A tryptophan in a loop is the most distinctive residue of this site on a DUF4440 domain-containing protein from Burkholderiales. The site also takes in a methionine and a threonine in another loop, along with strand and helix residues. The binder is a nanobody (VHH), numbered sequentially along its chain rather than by an antibody scheme. All structures and outcomes here are computed predictions, with no experimental check.

Target sequence: MPRPLNEQQAIHALYSRMHRAMVASDTRTLASMLTDDFCLVHMTGYDQPRSEWLAHIESGQMRYHNSVEEDVVVKVDGNKATLRGRNRVNADIWGARGIWPLQLDIDLTLHDGQWLMSGARASTY

Starting nanobody: QVQLQESGGGLVQAGGSLRLSCAASGSTLIPYSMDWDRQAPGKQRELVATISVVGLTKYADSVKGRFTISRDNAKNTVYLQMNSLKPEDTAVYYCNARIPRGGGRFDDYWGQGTQVTVSS

Predicted structure:
């Protein structure tokens, strides 16, 4: 049986909402999308905990000015999914200001009918 | 222990070229940014070029169009290609790396420097 396309669309919409929340510095909405043990692995290899990422968005140490989506690939496997997202992000991240060609490889898990992000790895494209 | 080692300095005629290298060792993390600074005798140290982990660069006005900074993240190495060298480029060139240590903080590491001398 082919998988319903609505799960792929829901995960894509969640990714789009995540970027809008990042640009708005809306850490409450971001927190609602993440598992408790979520970590963001930066391009340097630094493994940033969920609480630190959200705090740095609130403080402005990680500031996202706008984000333009270029490509999203979603794969769903039961209660797990992966997403590769590519956005051009105008950001100031720990003092490095500019247009970031940001690829995020995101792991997701289905939790009580809701897809949550369980981890993300940042790279460039 | 993080260490930076510059190489590639030397004596060159005006109009010539040199390529500096700086390798960072002793860290499992890729530097968030790497810089080249220079200091001529009796002058203050000045930023020459910087490159971020994503390849965003900035240059001092005095070197734009003549110098190019690049990095190889797999080797934790930064390069400075210096073309059309002038006597005023004579200085000790220093490599700097900013490496994350958590909590939004960075450790700065500096090399010992490499001499560049441009003769007229």
């Amino acid at each position: 049986m082919p998988r319903p396309l609505n799960e792929q669309q829901a995960i894509h919409a969640l990714y789009s909402r995540m970027h809008r929340a990042m640009v708005a510095s809306d850490t409450r909405t971001l927190a609602s999308m993440l598992t408790d043990d979520f970590c963001l692995v930066h391009m340097t290899g630094y493994d940033q905990p969920r609480s630190e990422w959200l705090a740095h968005i609130e403080s402005g140490q990680m500031r996202y000015h706008n984000s333009v989506e270029e490509d999203v690939v979603v794969k769903v496997d039961g209660n797990k999914a992966t997403l590769r997202g590519r956005n051009r992000v105008n950001a100031d991240i720990w003092g490095a200001r500019g247009i970031w060609p940001l690829q995020l490889d995101i792991d997701l898990t289905l939790h009580d009918g809701q897809w949550l992000m369980s981890g993300a790895r940042a790279s460039t494209y | 222990q993080v260490q930076l080692q510059e190489s590639g300095g030397g004596l060159v005629q005006a109009g010539g070229s040199l390529r500096l290298s700086c390798a960072a060792s002793g860290s499992t993390l890729i530097p968030y940014s790497m810089d080249w600074d220079r200091q001529a005798p009796g002058k203050q140290r000045e930023l020459v070029a910087t490159i971020s982990v994503v390849g965003l660069t900035k240059y001092a006005d005095s070197v734009k169009g003549r110098f190019t900074i690049s990095r190889d993240n797999a080797k934790n190495t930064v390069y400075l290609q210096m073309n059309s060298l002038k006597p005023e480029d004579t200085a000790v060139y220093y490599c700097n790396a900013r490496i994350p240590r958590g909590g939004g903080r960075f450790d700065d590491y500096w090399g010992q420097g490499t001499q560049v001398t441009v003769s007229s």

In the starting model, the binder's CDR1 lies against target residues Thr44 to Tyr46 and reaches across to Ile93, Trp94, Ala96 and Trp100. CDR2 centers on target Met43, while CDR3 meets target Thr44, Tyr46, Glu52 and Trp94. Each design makes one substitution in the best design so far and is compared with it.

## Design 1: Phe106→Trp

Applied to this binder, Phe106→Trp is predicted to be detrimental to binding. Phe106, in CDR3, packs against target Trp94, whereas the tryptophan variant has no reliable modelled pose. The larger ring system may not fit the space beside Trp94. Phenylalanine stays.

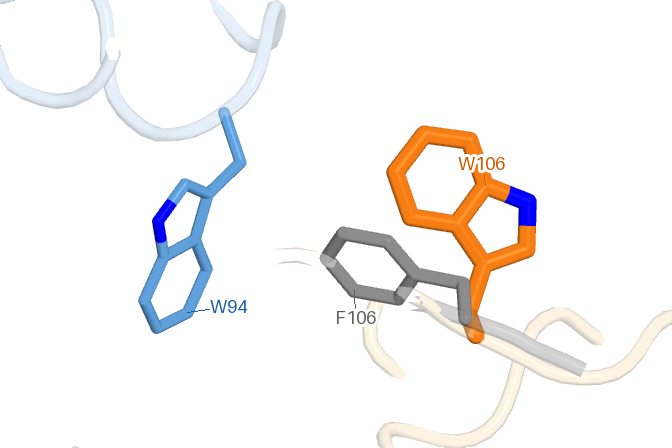
Phe106→Trp beside target Trp94, with the old side chain in gray, the new one in orange and target residues in blue. The close-ups each come from a single predicted structure, whose polar contacts are dashed; the text counts only contacts that most of the models share.

## Design 2: Leu29→Tyr

The change is Leu29→Tyr, and the predicted verdict is stabilizing for binding. In CDR1, leucine rests on target Gly45 and Tyr46, and tyrosine extends that contact to Thr44. Binder Gly103 also gains a backbone hydrogen bond to Tyr46. Glycine leaves a strand's backbone exposed, so a flat ring plausibly suits the surface over Gly45. This becomes the best design so far.

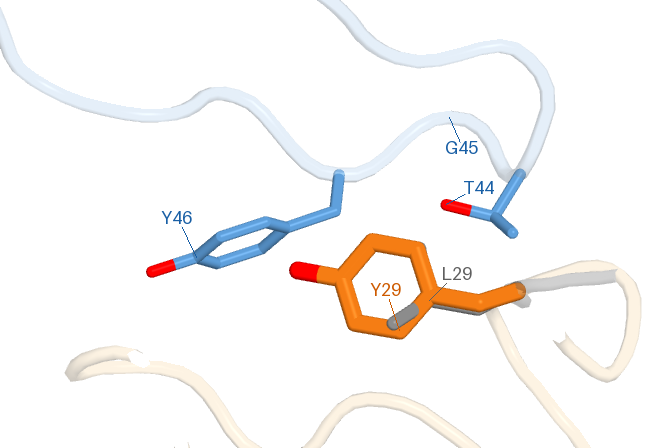
Leu29→Tyr with target Thr44, Gly45 and Tyr46.

## Design 3: Gly104→Ala

With Gly104→Ala installed, the nanobody is expected to be an inferior binder. The backbone of Gly104, in CDR3, hydrogen-bonds to target Tyr46 and Glu52. Alanine loses those bonds and only grazes Glu52 and His56. Glycine can adopt backbone angles that other residues resist, and the loop may need that freedom here. Glycine is kept.

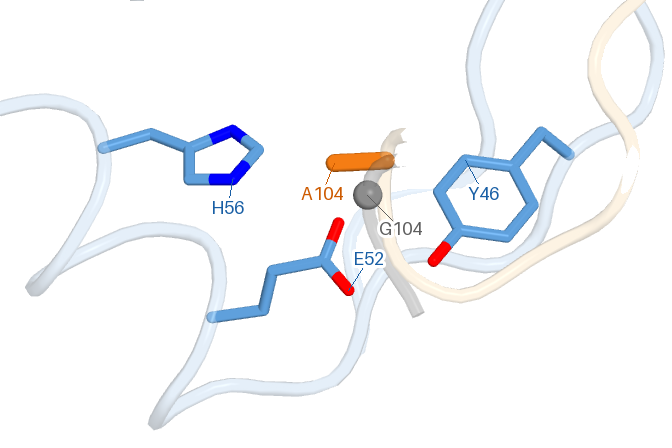
Gly104→Ala with target Tyr46, Glu52 and His56.

## Design 4: Val53→Leu

The bottom line on Val53→Leu is much poorer predicted binding. Valine, in CDR2, sits against target Met43, but with leucine the complex cannot be placed with confidence. Both residues are hydrophobic, which points to size or shape: leucine is longer and branches farther from the backbone. Valine remains.

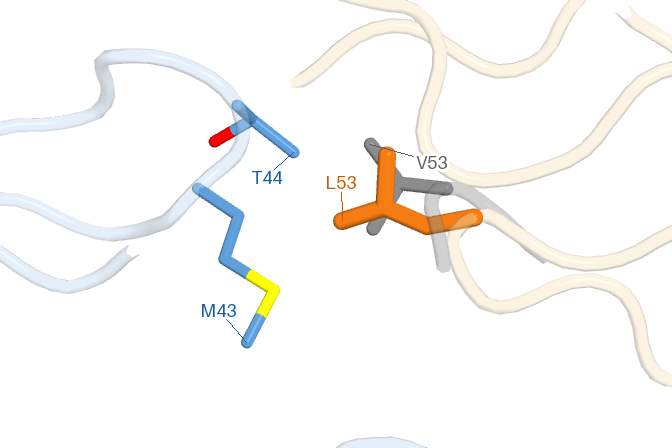
Val53→Leu with target Met43 and Thr44.

## Design 5: Ile30→His

In this binder, Ile30→His is predicted to harm binding. Both residues make a backbone-to-backbone hydrogen bond from CDR1 to target Thr44, and both pack against that residue. The contacts therefore do not explain the loss, though a polar ring may be a poorer partner for the threonine's methyl group. Isoleucine is retained.

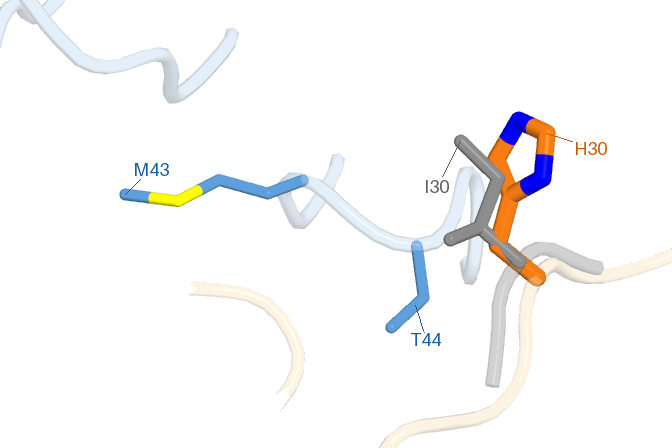
Ile30→His with target Met43 and Thr44.

## Design 6: Phe106→Leu

For Phe106→Leu, the computed verdict is strongly destabilizing for binding. The phenylalanine ring contacts target Trp94, while the leucine variant yields no trustworthy pose. Leucine keeps the hydrophobic character but gives up the flat aromatic face, which may be what matches the tryptophan. The substitution is dropped.

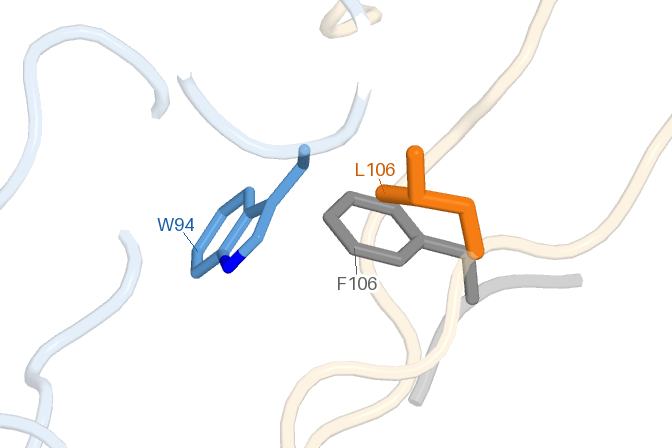
Phe106→Leu beside target Trp94.

## Design 7: Tyr32→Lys

Once Tyr32→Lys is in place, the model predicts a far inferior binder. Tyr32, in CDR1, nestles among target Thr44, Ile93, Trp94, Ala96 and Trp100 and hydrogen-bonds to the backbone of Ile93. With lysine, the pose becomes uncertain. A flexible, charged chain is probably ill suited to these largely nonpolar surroundings, and it is not carried forward.

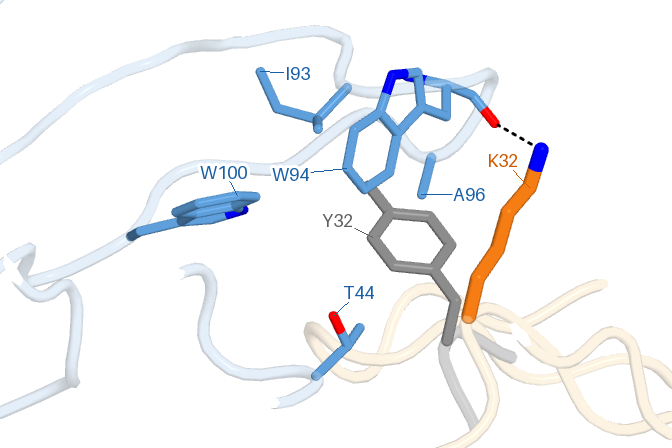
Tyr32→Lys among target Thr44, Ile93, Trp94, Ala96 and Trp100.

## Design 8: Phe106→Ile

Phe106→Ile comes down to much poorer predicted binding. In place of the ring's contact with target Trp94, there is no dependable arrangement to inspect. Isoleucine, like leucine, is aliphatic, which again suggests that hydrophobicity alone is not enough here. Phe106 stays.

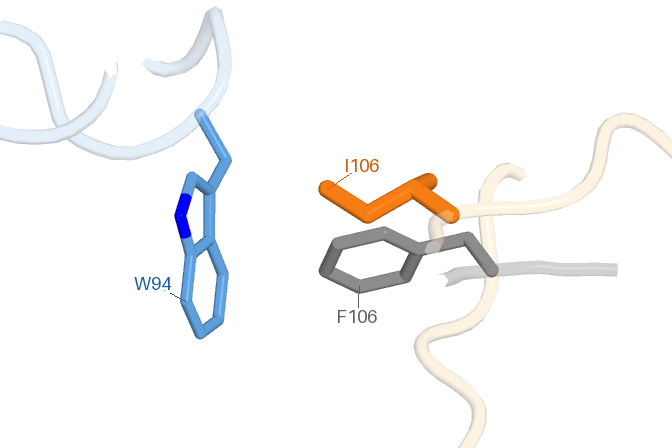
Phe106→Ile beside target Trp94.

## Design 9: Tyr32→Phe

Applied to the best design so far, Tyr32→Phe is predicted to benefit binding. Phenylalanine keeps the packing on target Thr44, Ile93, Trp94, Ala96 and Trp100 but cannot make the hydrogen bond to the Ile93 backbone. Burying a hydroxyl means stripping water from it, and that bond may not have repaid the cost. Together with the lysine result, this suggests a preference for a nonpolar ring. Phe32 is carried forward alongside Tyr29.

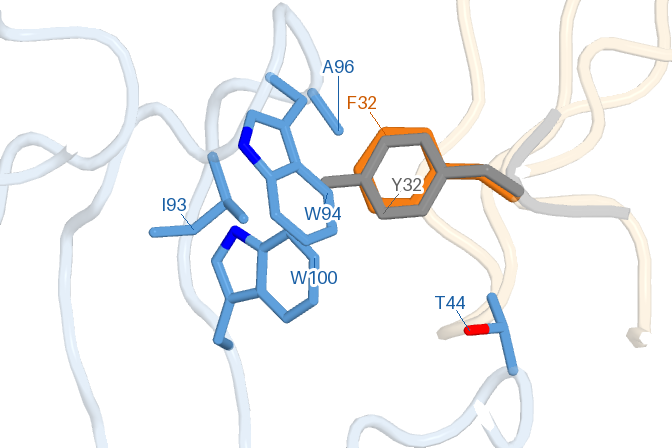
Tyr32→Phe among target Thr44, Ile93, Trp94, Ala96 and Trp100.

## Design 10: Tyr29→Asn

The change is Tyr29→Asn, and the prediction is that it greatly destabilizes binding. Tyrosine spans target Thr44, Gly45 and Tyr46, whereas asparagine leaves the nanobody without a well-defined placement. A short polar side chain likely cannot replace the ring's broad surface. Tyrosine is kept.

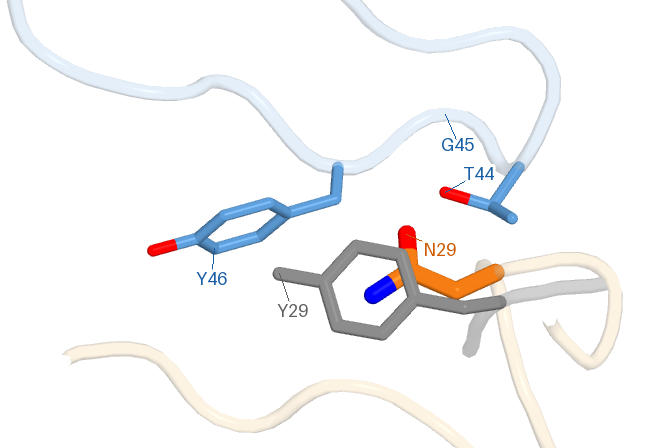
Tyr29→Asn with target Thr44, Gly45 and Tyr46.

## Design 11: Tyr29→Gly

With Tyr29→Gly installed, the binder is expected to be far weaker. The packing across target Thr44 to Tyr46 shrinks to a faint touch on Thr44. In CDR3, the backbone hydrogen bond of Gly103 moves from target Tyr46 to Glu52, and Gly104 loses its bond to Glu52. Binder Leu56 picks up a contact with target Ala96, evidently too little to compensate. These shifts suggest that the ring also helps position CDR3. Tyr29 remains.

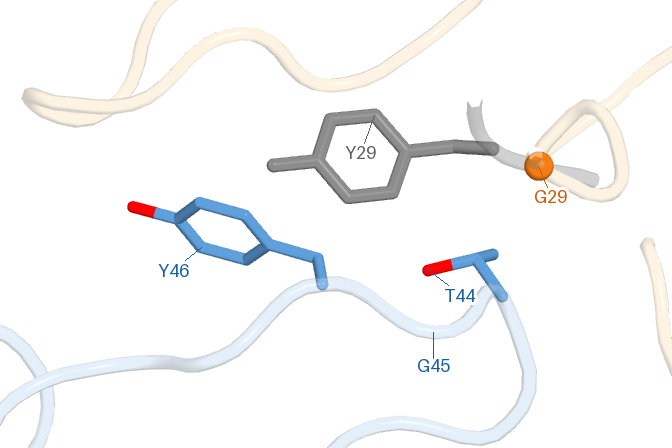
Tyr29→Gly with target Thr44, Gly45 and Tyr46.

## Design 12: Tyr29→Arg

The bottom line on Tyr29→Arg is poorer predicted binding. Arginine still reaches target Tyr46 but gives up Thr44 and Gly45, and binder Ile30 no longer packs on Thr44. Its long chain and flat end may partly stand in for a ring, which would explain a smaller loss than with asparagine or glycine. It is not adopted.

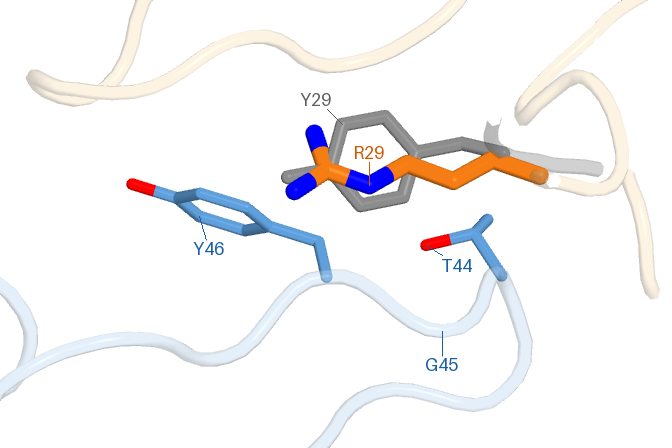
Tyr29→Arg with target Thr44, Gly45 and Tyr46.

## Design 13: Phe106→Leu with Phe32

Applied to the binder that now carries Phe32, Phe106→Leu is predicted to be detrimental to binding. This time leucine is modelled against target Trp94, as phenylalanine is, and the loss is smaller than in the Tyr32 background. The size of a substitution's effect can thus depend on the rest of the binder. Leucine may simply cover the tryptophan less well, and phenylalanine stays.

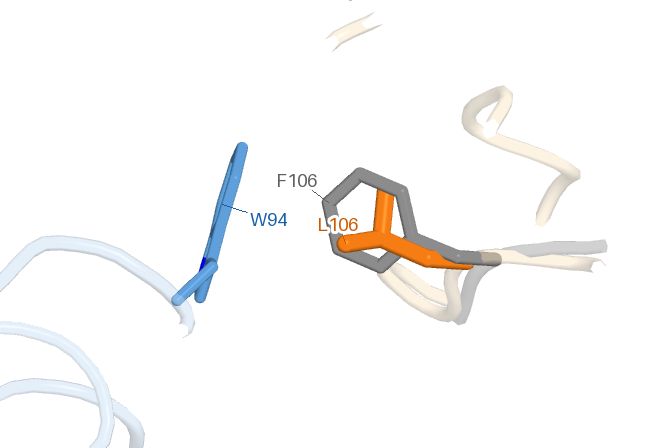
Phe106→Leu beside target Trp94.

## Design 14: Tyr29→Val

For Tyr29→Val, the modelled verdict is strongly destabilizing for binding. Where tyrosine lies along target Thr44, Gly45 and Tyr46, the valine variant settles into no reliable pose. Valine is nonpolar but short, so reach and surface area appear to matter at this position. The substitution is discarded.

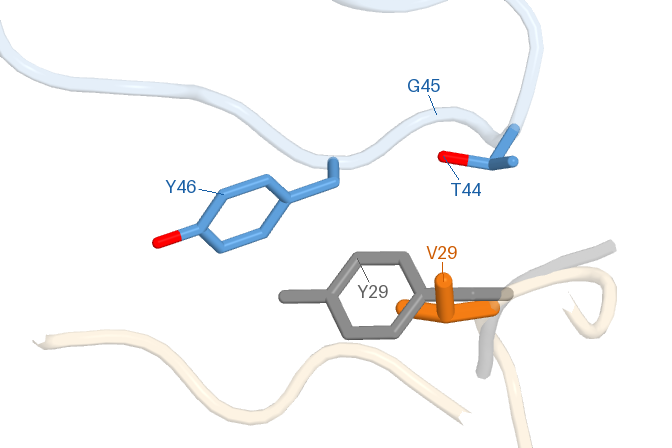
Tyr29→Val with target Thr44, Gly45 and Tyr46.

## Design 15: Ile30→Arg

Carrying Ile30→Arg, the nanobody is predicted to be a much inferior binder. Isoleucine both packs on target Thr44 and shares a backbone hydrogen bond with it, but the arginine complex is too uncertain to assign contacts. Taken with histidine, this suggests that a compact nonpolar side chain is preferred, even though the hydrogen bond itself needs only backbone. Ile30 is kept.

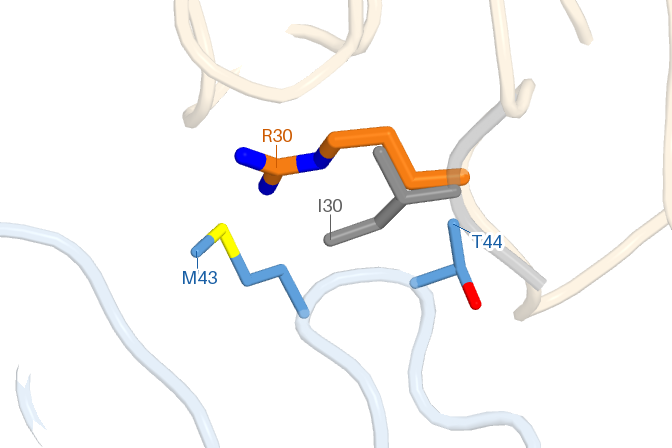
Ile30→Arg with target Met43 and Thr44, the variant laid onto the earlier design's pose.

## Design 16: Ser52→Asn

Ser52→Asn comes down to poorer predicted binding. Serine, in CDR2, only brushes target Ala96, and asparagine brushes Ala96 and Trp100 without packing firmly on either. Meanwhile binder Leu56 loses its packing on Trp100. The larger residue may displace a useful neighbor while adding little itself. Serine remains.

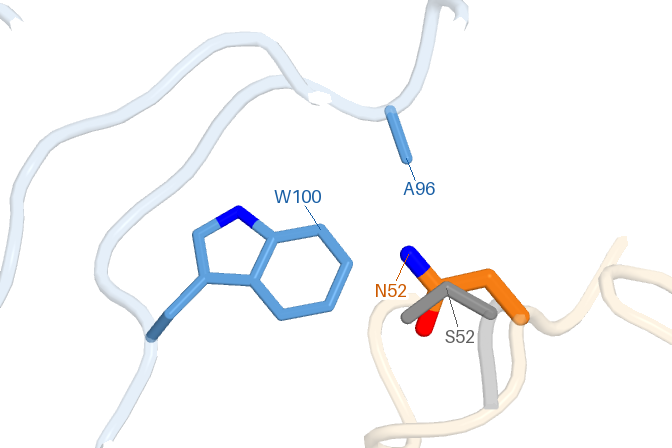
Ser52→Asn with target Ala96 and Trp100.

## Design 17: Val54→Phe

In this binder, Val54→Phe is predicted to be beneficial for binding. Valine, in CDR2, contacts target Met43 and Trp100, and phenylalanine keeps both while reaching Ile93 and Ala96. Binder Leu56 gains packing on target Arg97, although binder Phe32 gives up Trp100. The ring appears to fill hydrophobic space that valine leaves open. Phe54 is carried forward.

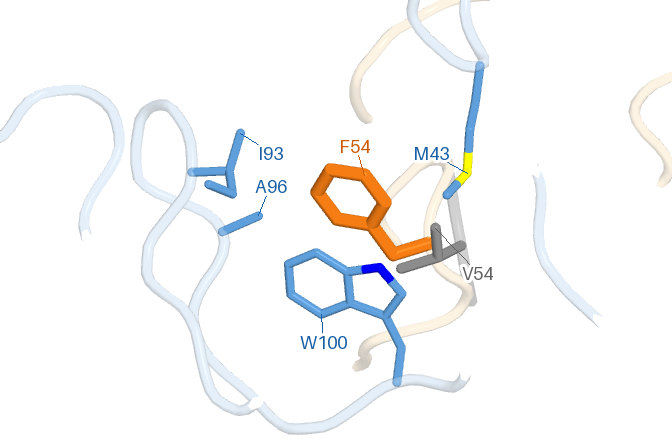
Val54→Phe among target Met43, Ile93, Ala96 and Trp100.

## What the target wants

The best design overall combines Leu29→Tyr, Tyr32→Phe and Val54→Phe. It is predicted to bind far better than the starting nanobody, and its interface is modelled with confidence.

Final nanobody: QVQLQESGGGLVQAGGSLRLSCAASGSTYIPFSMDWDRQAPGKQRELVATISVFGLTKYADSVKGRFTISRDNAKNTVYLQMNSLKPEDTAVYYCNARIPRGGGRFDDYWGQGTQVTVSS

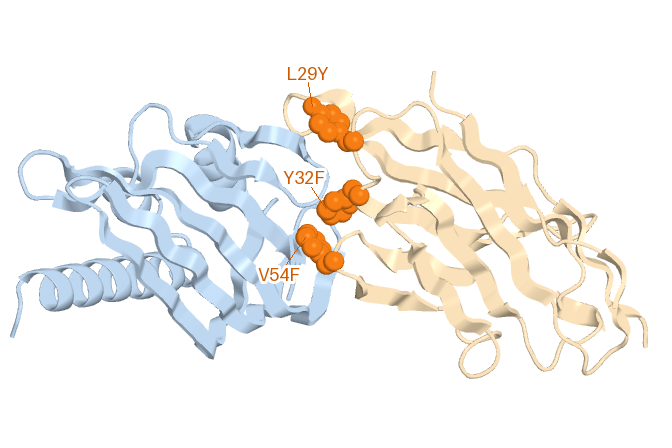
The whole final complex, with the target in pale blue, the binder in pale orange and the side chains that differ from the start as orange spheres.

The predictions favor aromatic rings at the core of the interface. Binder Tyr29 covers target Thr44 to Tyr46, while binder Phe32 and Phe54 share the hydrophobic patch around target Ile93 and Ala96. Phe32 also meets target Trp94, and Phe54 meets Met43 and Trp100. At binder position 106, phenylalanine is favored against Trp94 over both larger and aliphatic alternatives.

Around those rings, the predictions favor compact residues in the binder: Ile30 against target Thr44, Val53 against Met43, a small Ser52, and Gly104, whose backbone bonds to target Tyr46 and Glu52. The final model also has binder Leu56 on target Arg97, Gly98 and Trp100, binder Pro100 on target Thr44, and hydrogen bonds from binder Arg98 to the Trp94 backbone and from the Gly103 backbone to Tyr46. Those positions are not varied here, so their preferences remain open.

On these predictions, the things to avoid in the binder are positive charge at positions 29, 30 and 32, short side chains at 29, histidine at 30, and added bulk at 52, 53, 104 and 106.